# Substitution analysis of a minibinder against a carrier domain

The target is a carrier domain-containing protein from Actinomycetes, or possibly one domain of it: MSPAELEEILTRVVHPDDPHRRVLLPDEQLDTPLDDLDVDSLSRAEMVAVLGDTYRIDISDEQAAALDTPRAVLEFVSAHATPGGPWA

The starting design is a 90-residue minibinder: SMEELKEEIKEVIEALEEVLPYLTDYQREQILDLIDMLRKVRSYDRLIRALRAIIRILKKAAEREPDAEEVEEAIEKLEEFLEEAERAAQ

Here is the predicted structure of the unmutated complex.
């Protein structure tokens, strides 16, 4: 999973009705807590659901609680994604 | 209108408060945050998204606690309200 793919997911759940607003994840933002990137509890719950559906991961509560930063999300998906994802 | 849905939102919140004992600490925190959002909701979009997120959490709780009838009853109530909210939003 790339930062650009995560930007698309976060943009969708944070700004679902505004095509001109985007979530950006330059390298210096990868360790910023999601709470500081305006990802609220609803957007975070939606992000976890989208990640599980997109990459076919059964994300446990403990795993979801650890997804505090963009880097944590990127590393989690890279470690757990299956080869049979939606692009297959 | 959103004002017409206020009583149903209150009923949903009451049902959610009754299922809190069946949730993990993480699920309970998520549900309490979403209850706060339901109390403040002013748009059909936010209501529908919140209801969907709650239902996903409750279904995971029901998988771990299949004998918790209160969780299944809450899921049914929320699914019925979600369908109503979706119709009102068109």
């Amino acid at each position: 999973m790339s930062p650009a793919e995560l930007e698309e997911i976060l943009t969708r759940v944070v700004h679902p009705d505004d095509p001109h607003r985007r979530v950006l994840l330059p390298d210096e933002q990868l360790d910023t807590p999601l709470d500081d990137l305006d990802v609220d509890s609803l957007s975070r719950a939606e992000m976890v659901a989208v990640l599980g559906d997109t990459y076919r991961i059964d994300i446990s509560d403990e795993q979801a609680a650890a997804l505090d930063t963009p880097r944590a999300v990127l590393e989690f998906v890279s470690a757990h994604a299956t080869p049979g994802g939606p692009w297959a | 209108s959103m004002e017409e849905l206020k009583e149903e939102i209150k009923e949903v919140i009451e049902a959610l408060e009754e299922v809190l004992p069946y949730l993990t600490d993480y699920q309970r925190e998520q549900i309490l945050d979403l209850i706060d959002m339901l109390r403040k909701v002013r748009s059909y979009d936010r209501l529908i998204r919140a209801l969907r997120a709650i239902i996903r959490i409750l279904k995971k709780a029901a998988e771990r606690e299949p004998d918790a009838e209160e969780v299944e009853e809450a899921i049914e109530k929320l699914e019925e309200f979600l369908e109503e909210a979706e119709r009102a939003a068109q």

The target site combines helical residues, including Val13, Ser41, Leu42, Ala45, Glu46, Ala49, Asp61, Ala64 and Ala65, with loop residues such as Pro16, Asp40 and Ile59. The binder faces this mixed acidic and nonpolar surface with helices 2 and 3.

All structures and changes in binding described here are predicted rather than measured. Each step makes substitutions in the best binder so far, called the reference.

## Step 1

On this prediction, p.Asp33Glu with p.Met37Val would leave binding about the same, so the reference stays. In binder helix 2, Glu33 still rests against target Ser41 but lacks the hydrogen bond that Asp33 makes. Val37 keeps target Leu42 while giving up Asp40 and Ser41. The lost contacts appear dispensable in this combination.

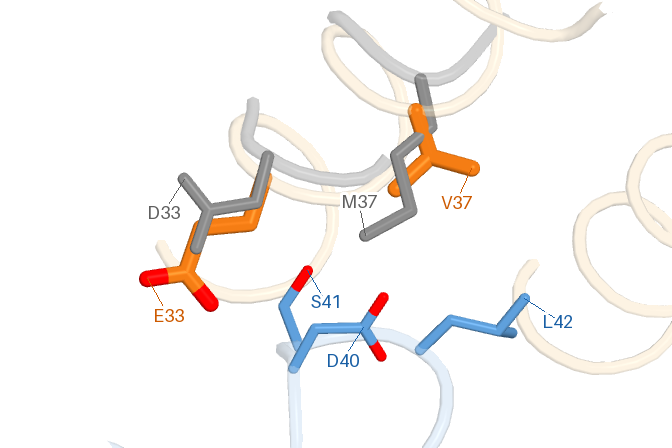
p.Asp33Glu and p.Met37Val, with old side chains in gray, new ones in orange, and target Asp40, Ser41 and Leu42 in blue. Only one of the repeated predictions is pictured each time, with dashes for its possible hydrogen bonds; the text counts only contacts that most of the models share.

## Step 2

The pair p.Leu34Val and p.Met37His seems to hurt predicted binding severely and is dropped. Both original helix 2 residues lie against target Leu42, whereas the variant cannot be placed reliably. Shortening one side chain and making the other more polar may uncover that leucine.

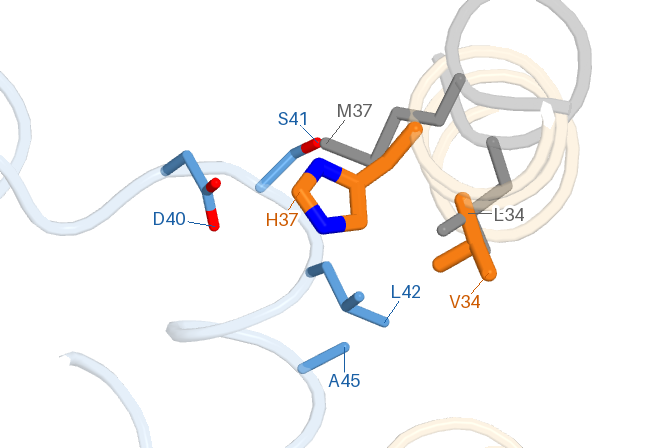
p.Leu34Val and p.Met37His with target Asp40, Ser41, Leu42 and Ala45.

## Step 3

Our model estimates that p.Thr24Asn with p.Gln30Met boosts binding, and both enter the reference. Asn24, in a binder loop, preserves threonine's hydrogen bond to target Asp61. In helix 2, Gln30 only grazes target Ala45, but Met30 settles against both Ala45 and Ser41. This flexible, nonpolar side chain plausibly fits the surface better, although neither substitution is tested alone.

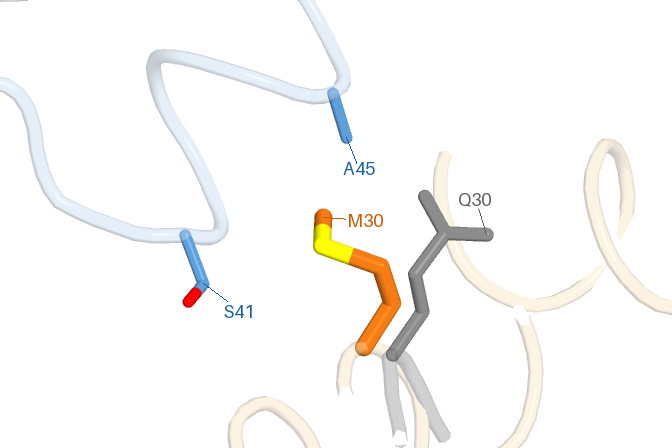
p.Gln30Met with target Ser41 and Ala45.

## Step 4

Together, p.Asn24His, p.Met30Glu and p.Arg56Ile leave the binder's predicted hold far looser, and none is kept. In the reference, Asn24 bonds to target Asp61, Met30 covers target Ser41 and Ala45, and Arg56 in helix 3 meets target Ala49. The variant yields no dependable complex. Glutamate may be unwelcome near an acidic surface, but the three effects cannot be separated.

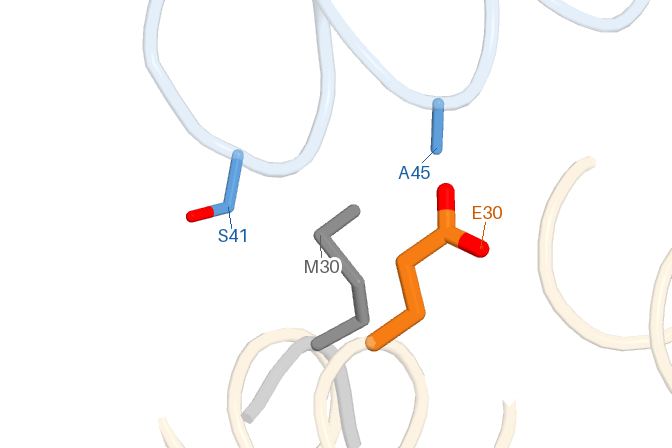
p.Met30Glu with target Ser41 and Ala45.

## Step 5

The variant carrying p.Glu4Asp, p.Asn24Ser and p.Lys59Tyr parallels the reference in predicted binding and is not adopted. Binder positions 4 (helix 1) and 59 (helix 3) make no lasting target contact before or after. Ser24 hydrogen-bonds to target Asp61, as threonine and asparagine do, suggesting that several small polar residues can serve here.

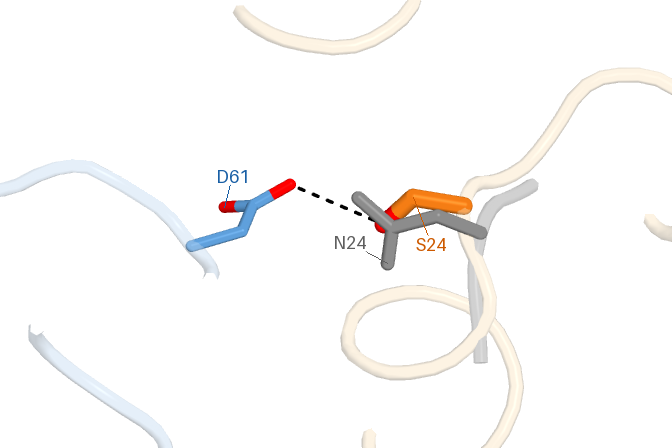
p.Asn24Ser with target Asp61.

## Step 6

Under p.Tyr26Phe, predicted affinity moves sharply downward, so tyrosine stays. Either ring, projecting from helix 2, lies against target Asp61, Ala64 and Ala65, although binder Met30 loses target Ser41 in the variant. Only a hydroxyl group is removed, and the contacts do not readily explain so large an effect.

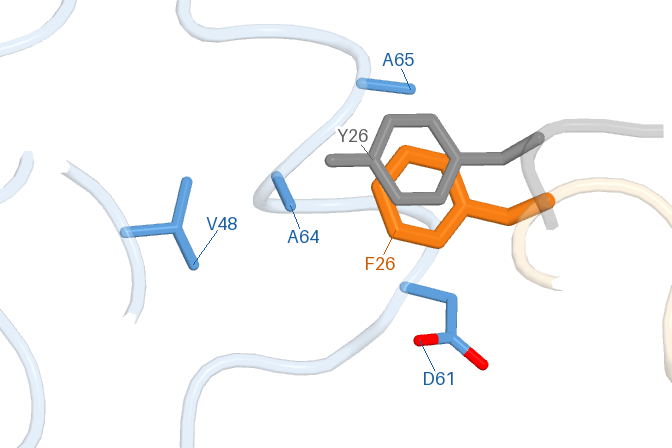
p.Tyr26Phe with target Val48, Asp61, Ala64 and Ala65.

## Step 7

On this prediction, p.Met37Ala with p.Arg49Tyr would make binding much weaker, and the pair is discarded. Binder Met37 spans target Asp40, Ser41 and Leu42. Arg49, in helix 3, hydrogen-bonds to the target's Val13 backbone, touches its Pro16 and Leu42, and forms a salt bridge with its Glu46. The variant has no trustworthy placement, perhaps because alanine lacks methionine's reach and tyrosine lacks arginine's charge.

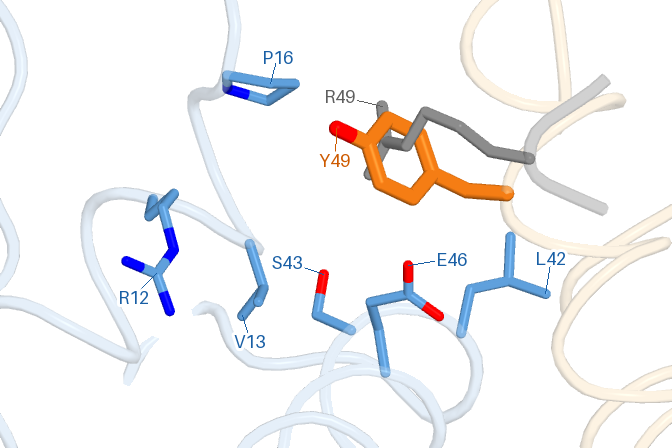
p.Arg49Tyr with target residues including Val13, Pro16, Leu42 and Glu46.

## Step 8

The substitution p.Arg46Ala seems to hurt modelled binding greatly and is rejected. Arg46 in binder helix 3 forms a salt bridge with target Asp40, whereas alanine makes no persistent contact. Binder Met37 also loses target Ser41. Since step 1 tolerates that second loss, the missing charge pair is the likelier cause.

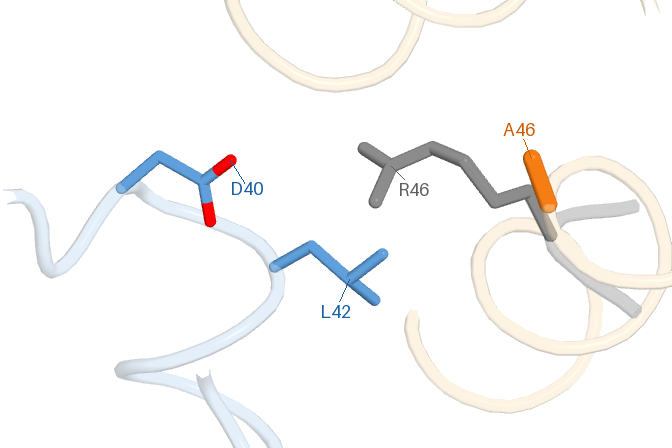
p.Arg46Ala with target Asp40 and Leu42.

## Step 9

Our model estimates that p.Met30Arg with p.Ala53Leu greatly diminishes binding, so the reference stands. Binder Met30 sits against target Ser41 and Ala45, while Ala53 in helix 3 just brushes target Leu42 and Ala45. How the variant would dock is uncertain. A new charge and added bulk around target Ala45 could each disturb the fit.

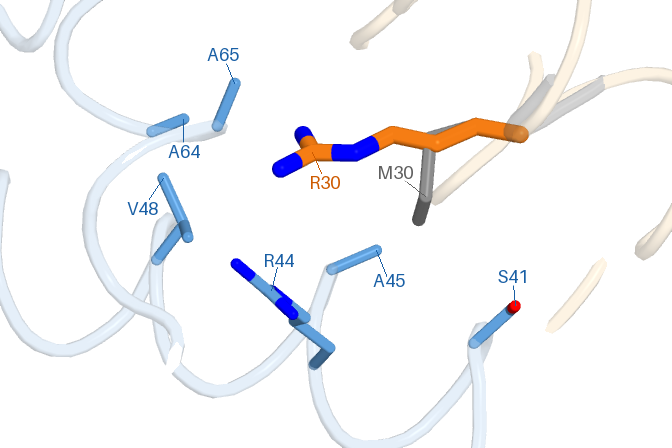
p.Met30Arg, superimposed on the earlier design's pose, with target residues including Ser41, Arg44 and Ala45.

## Step 10

Introducing p.Arg49Glu leaves the computed hold on the target far looser, and arginine is retained. No reliable arrangement emerges for the variant. The charge reversal probably turns the salt bridge with target Glu46 into repulsion, and a carboxylate cannot donate a hydrogen bond to the target's Val13 backbone.

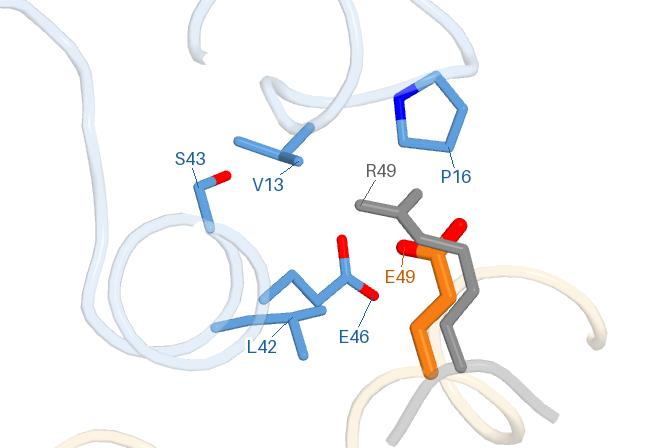
p.Arg49Glu with target Val13, Pro16, Leu42, Ser43 and Glu46.

## Step 11

The p.Arg49Leu variant underperforms the reference in predicted binding by a wide margin and is set aside. Leucine still touches target Leu42 but loses Val13, Pro16 and Glu46, and binder Met37 slips away from target Asp40 and Ser41. Nonpolar contact alone apparently cannot replace arginine's polar interactions.

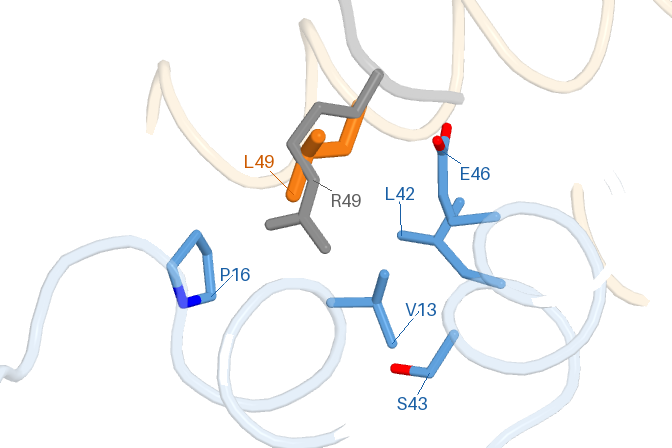
p.Arg49Leu with target Val13, Pro16, Leu42, Ser43 and Glu46.

## Step 12

Under p.Met37Arg with p.Arg49Leu, expected affinity falls steeply, and neither is carried forward. Both original residues contact target Leu42, but the variant finds no convincing position. Leu49 is already costly alone, so the result shows only that arginine at binder position 37 fails to rescue it.

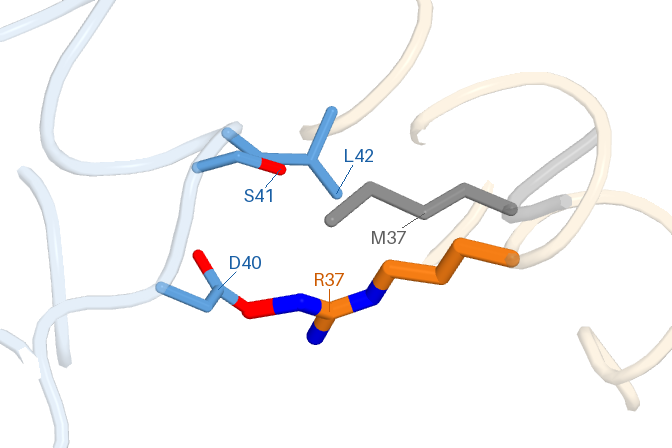
p.Met37Arg with target Asp40, Ser41 and Leu42.

## Step 13

On this prediction, p.Lys60Leu would make binding much weaker, so lysine remains. From helix 3, Lys60 hydrogen-bonds to the target's Ile59 backbone and pairs with its Asp61. Leucine merely skims that aspartate. Losing the charged amino group, which makes both interactions, probably accounts for the decline.

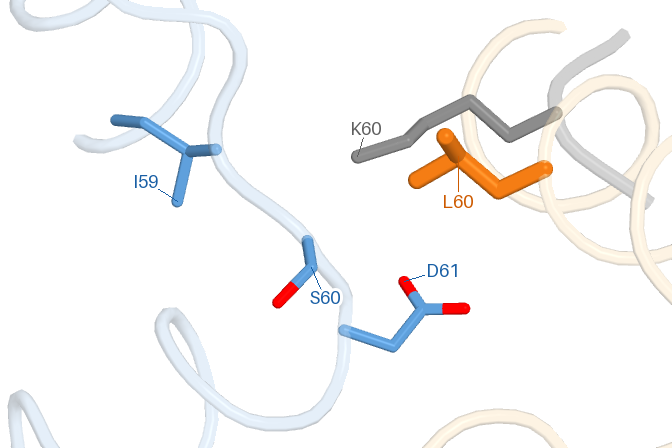
p.Lys60Leu with target Ile59, Ser60 and Asp61.

## Step 14

Combining p.Leu34Val with p.Arg46Lys seems to hurt predicted binding badly, and the reference is unchanged. Lys46 preserves the salt bridge to target Asp40 and adds contact with target Leu42, but the shorter Val34 no longer reaches that leucine. As in step 2, suspicion falls on valine, which also suits helices less well, though it is never tested alone.

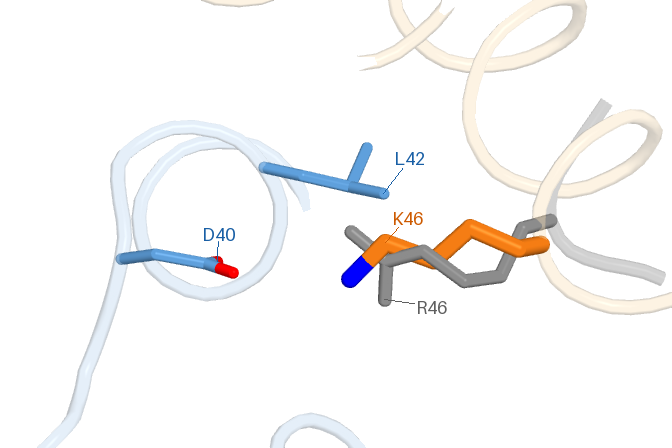
p.Arg46Lys with target Asp40 and Leu42.

## Step 15

Our model estimates that p.Ala50Leu boosts binding, and the variant becomes the reference. Ala50 in binder helix 3 scarcely reaches target Leu42, whereas Leu50 nestles against it. The larger side chain probably fills spare room and buries more nonpolar surface.

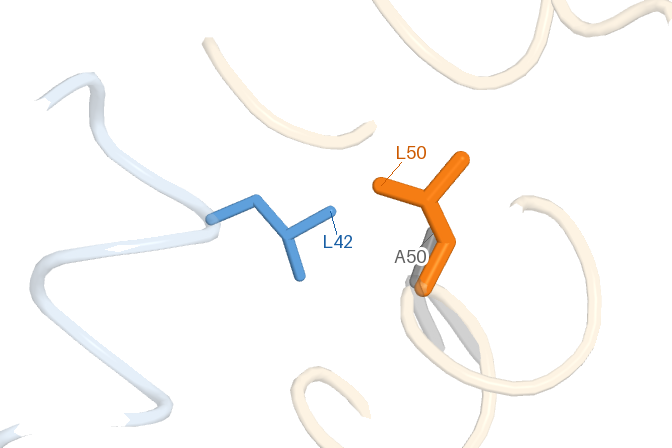
p.Ala50Leu with target Leu42.

## Step 16

Together, p.Glu8Pro, p.Tyr44Leu and p.Ala62Lys leave the predicted hold tighter, and all three are kept. Binder position 8 lies in helix 1, and positions 44 and 62 in helix 3. None engages the target consistently before or after, so contacts do not explain the gain. Proline usually disrupts helices, and no single substitution can be credited.

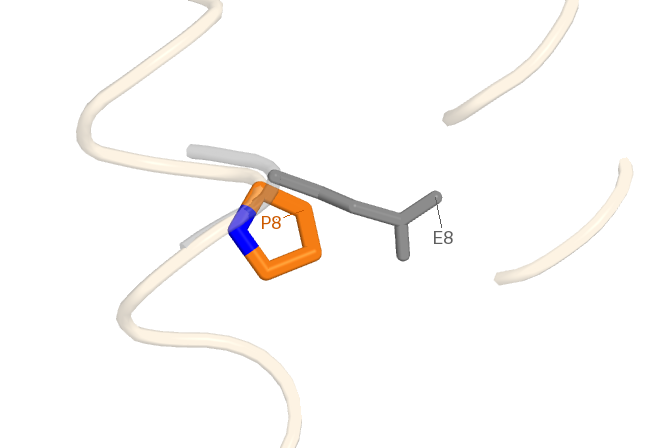
p.Glu8Pro, with no target residue near enough to be drawn.

## The resulting design

The best design overall is the product of step 16: SMEELKEPIKEVIEALEEVLPYLNDYQREMILDLIDMLRKVRSLDRLIRLLRAIIRILKKAKEREPDAEEVEEAIEKLEEFLEEAERAAQ

It carries p.Glu8Pro, p.Thr24Asn, p.Gln30Met, p.Tyr44Leu, p.Ala50Leu and p.Ala62Lys. It is predicted to bind far better than the starting design, and its interface is modelled with confidence.

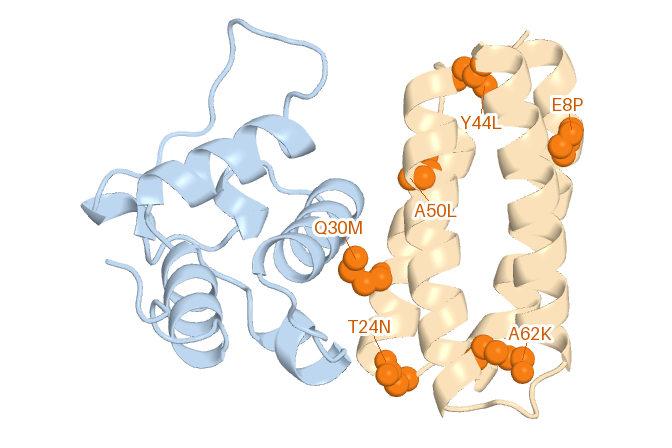
The final complex, with the target in pale blue, the binder in pale orange, and side chains that differ from the start as orange spheres.

## What this target wants from a binder

The predictions favor nonpolar side chains around target Ser41, Leu42 and Ala45. Leucine at binder position 50 has the clearest support, while the evidence for Met30 and Leu34 comes from combined substitutions. Position 37 accepts methionine or, at least alongside Glu33, valine. Position 26 prefers tyrosine to phenylalanine against target Asp61, Ala64 and Ala65.

Around this patch, the predictions favor positive side chains on binder helix 3: Arg46 for target Asp40, Arg49 for target Glu46 and the Val13 backbone, and Lys60 for the target's Ile59 backbone. That lysine's earlier salt bridge to target Asp61 is absent from the final model. A small hydrogen-bonding residue at binder position 24 suits the same aspartate.

The models argue against stripping the positive charge from binder positions 46, 49 or 60. More tentatively, they also disfavor shortening Leu34, placing a charge at position 30 or enlarging Ala53.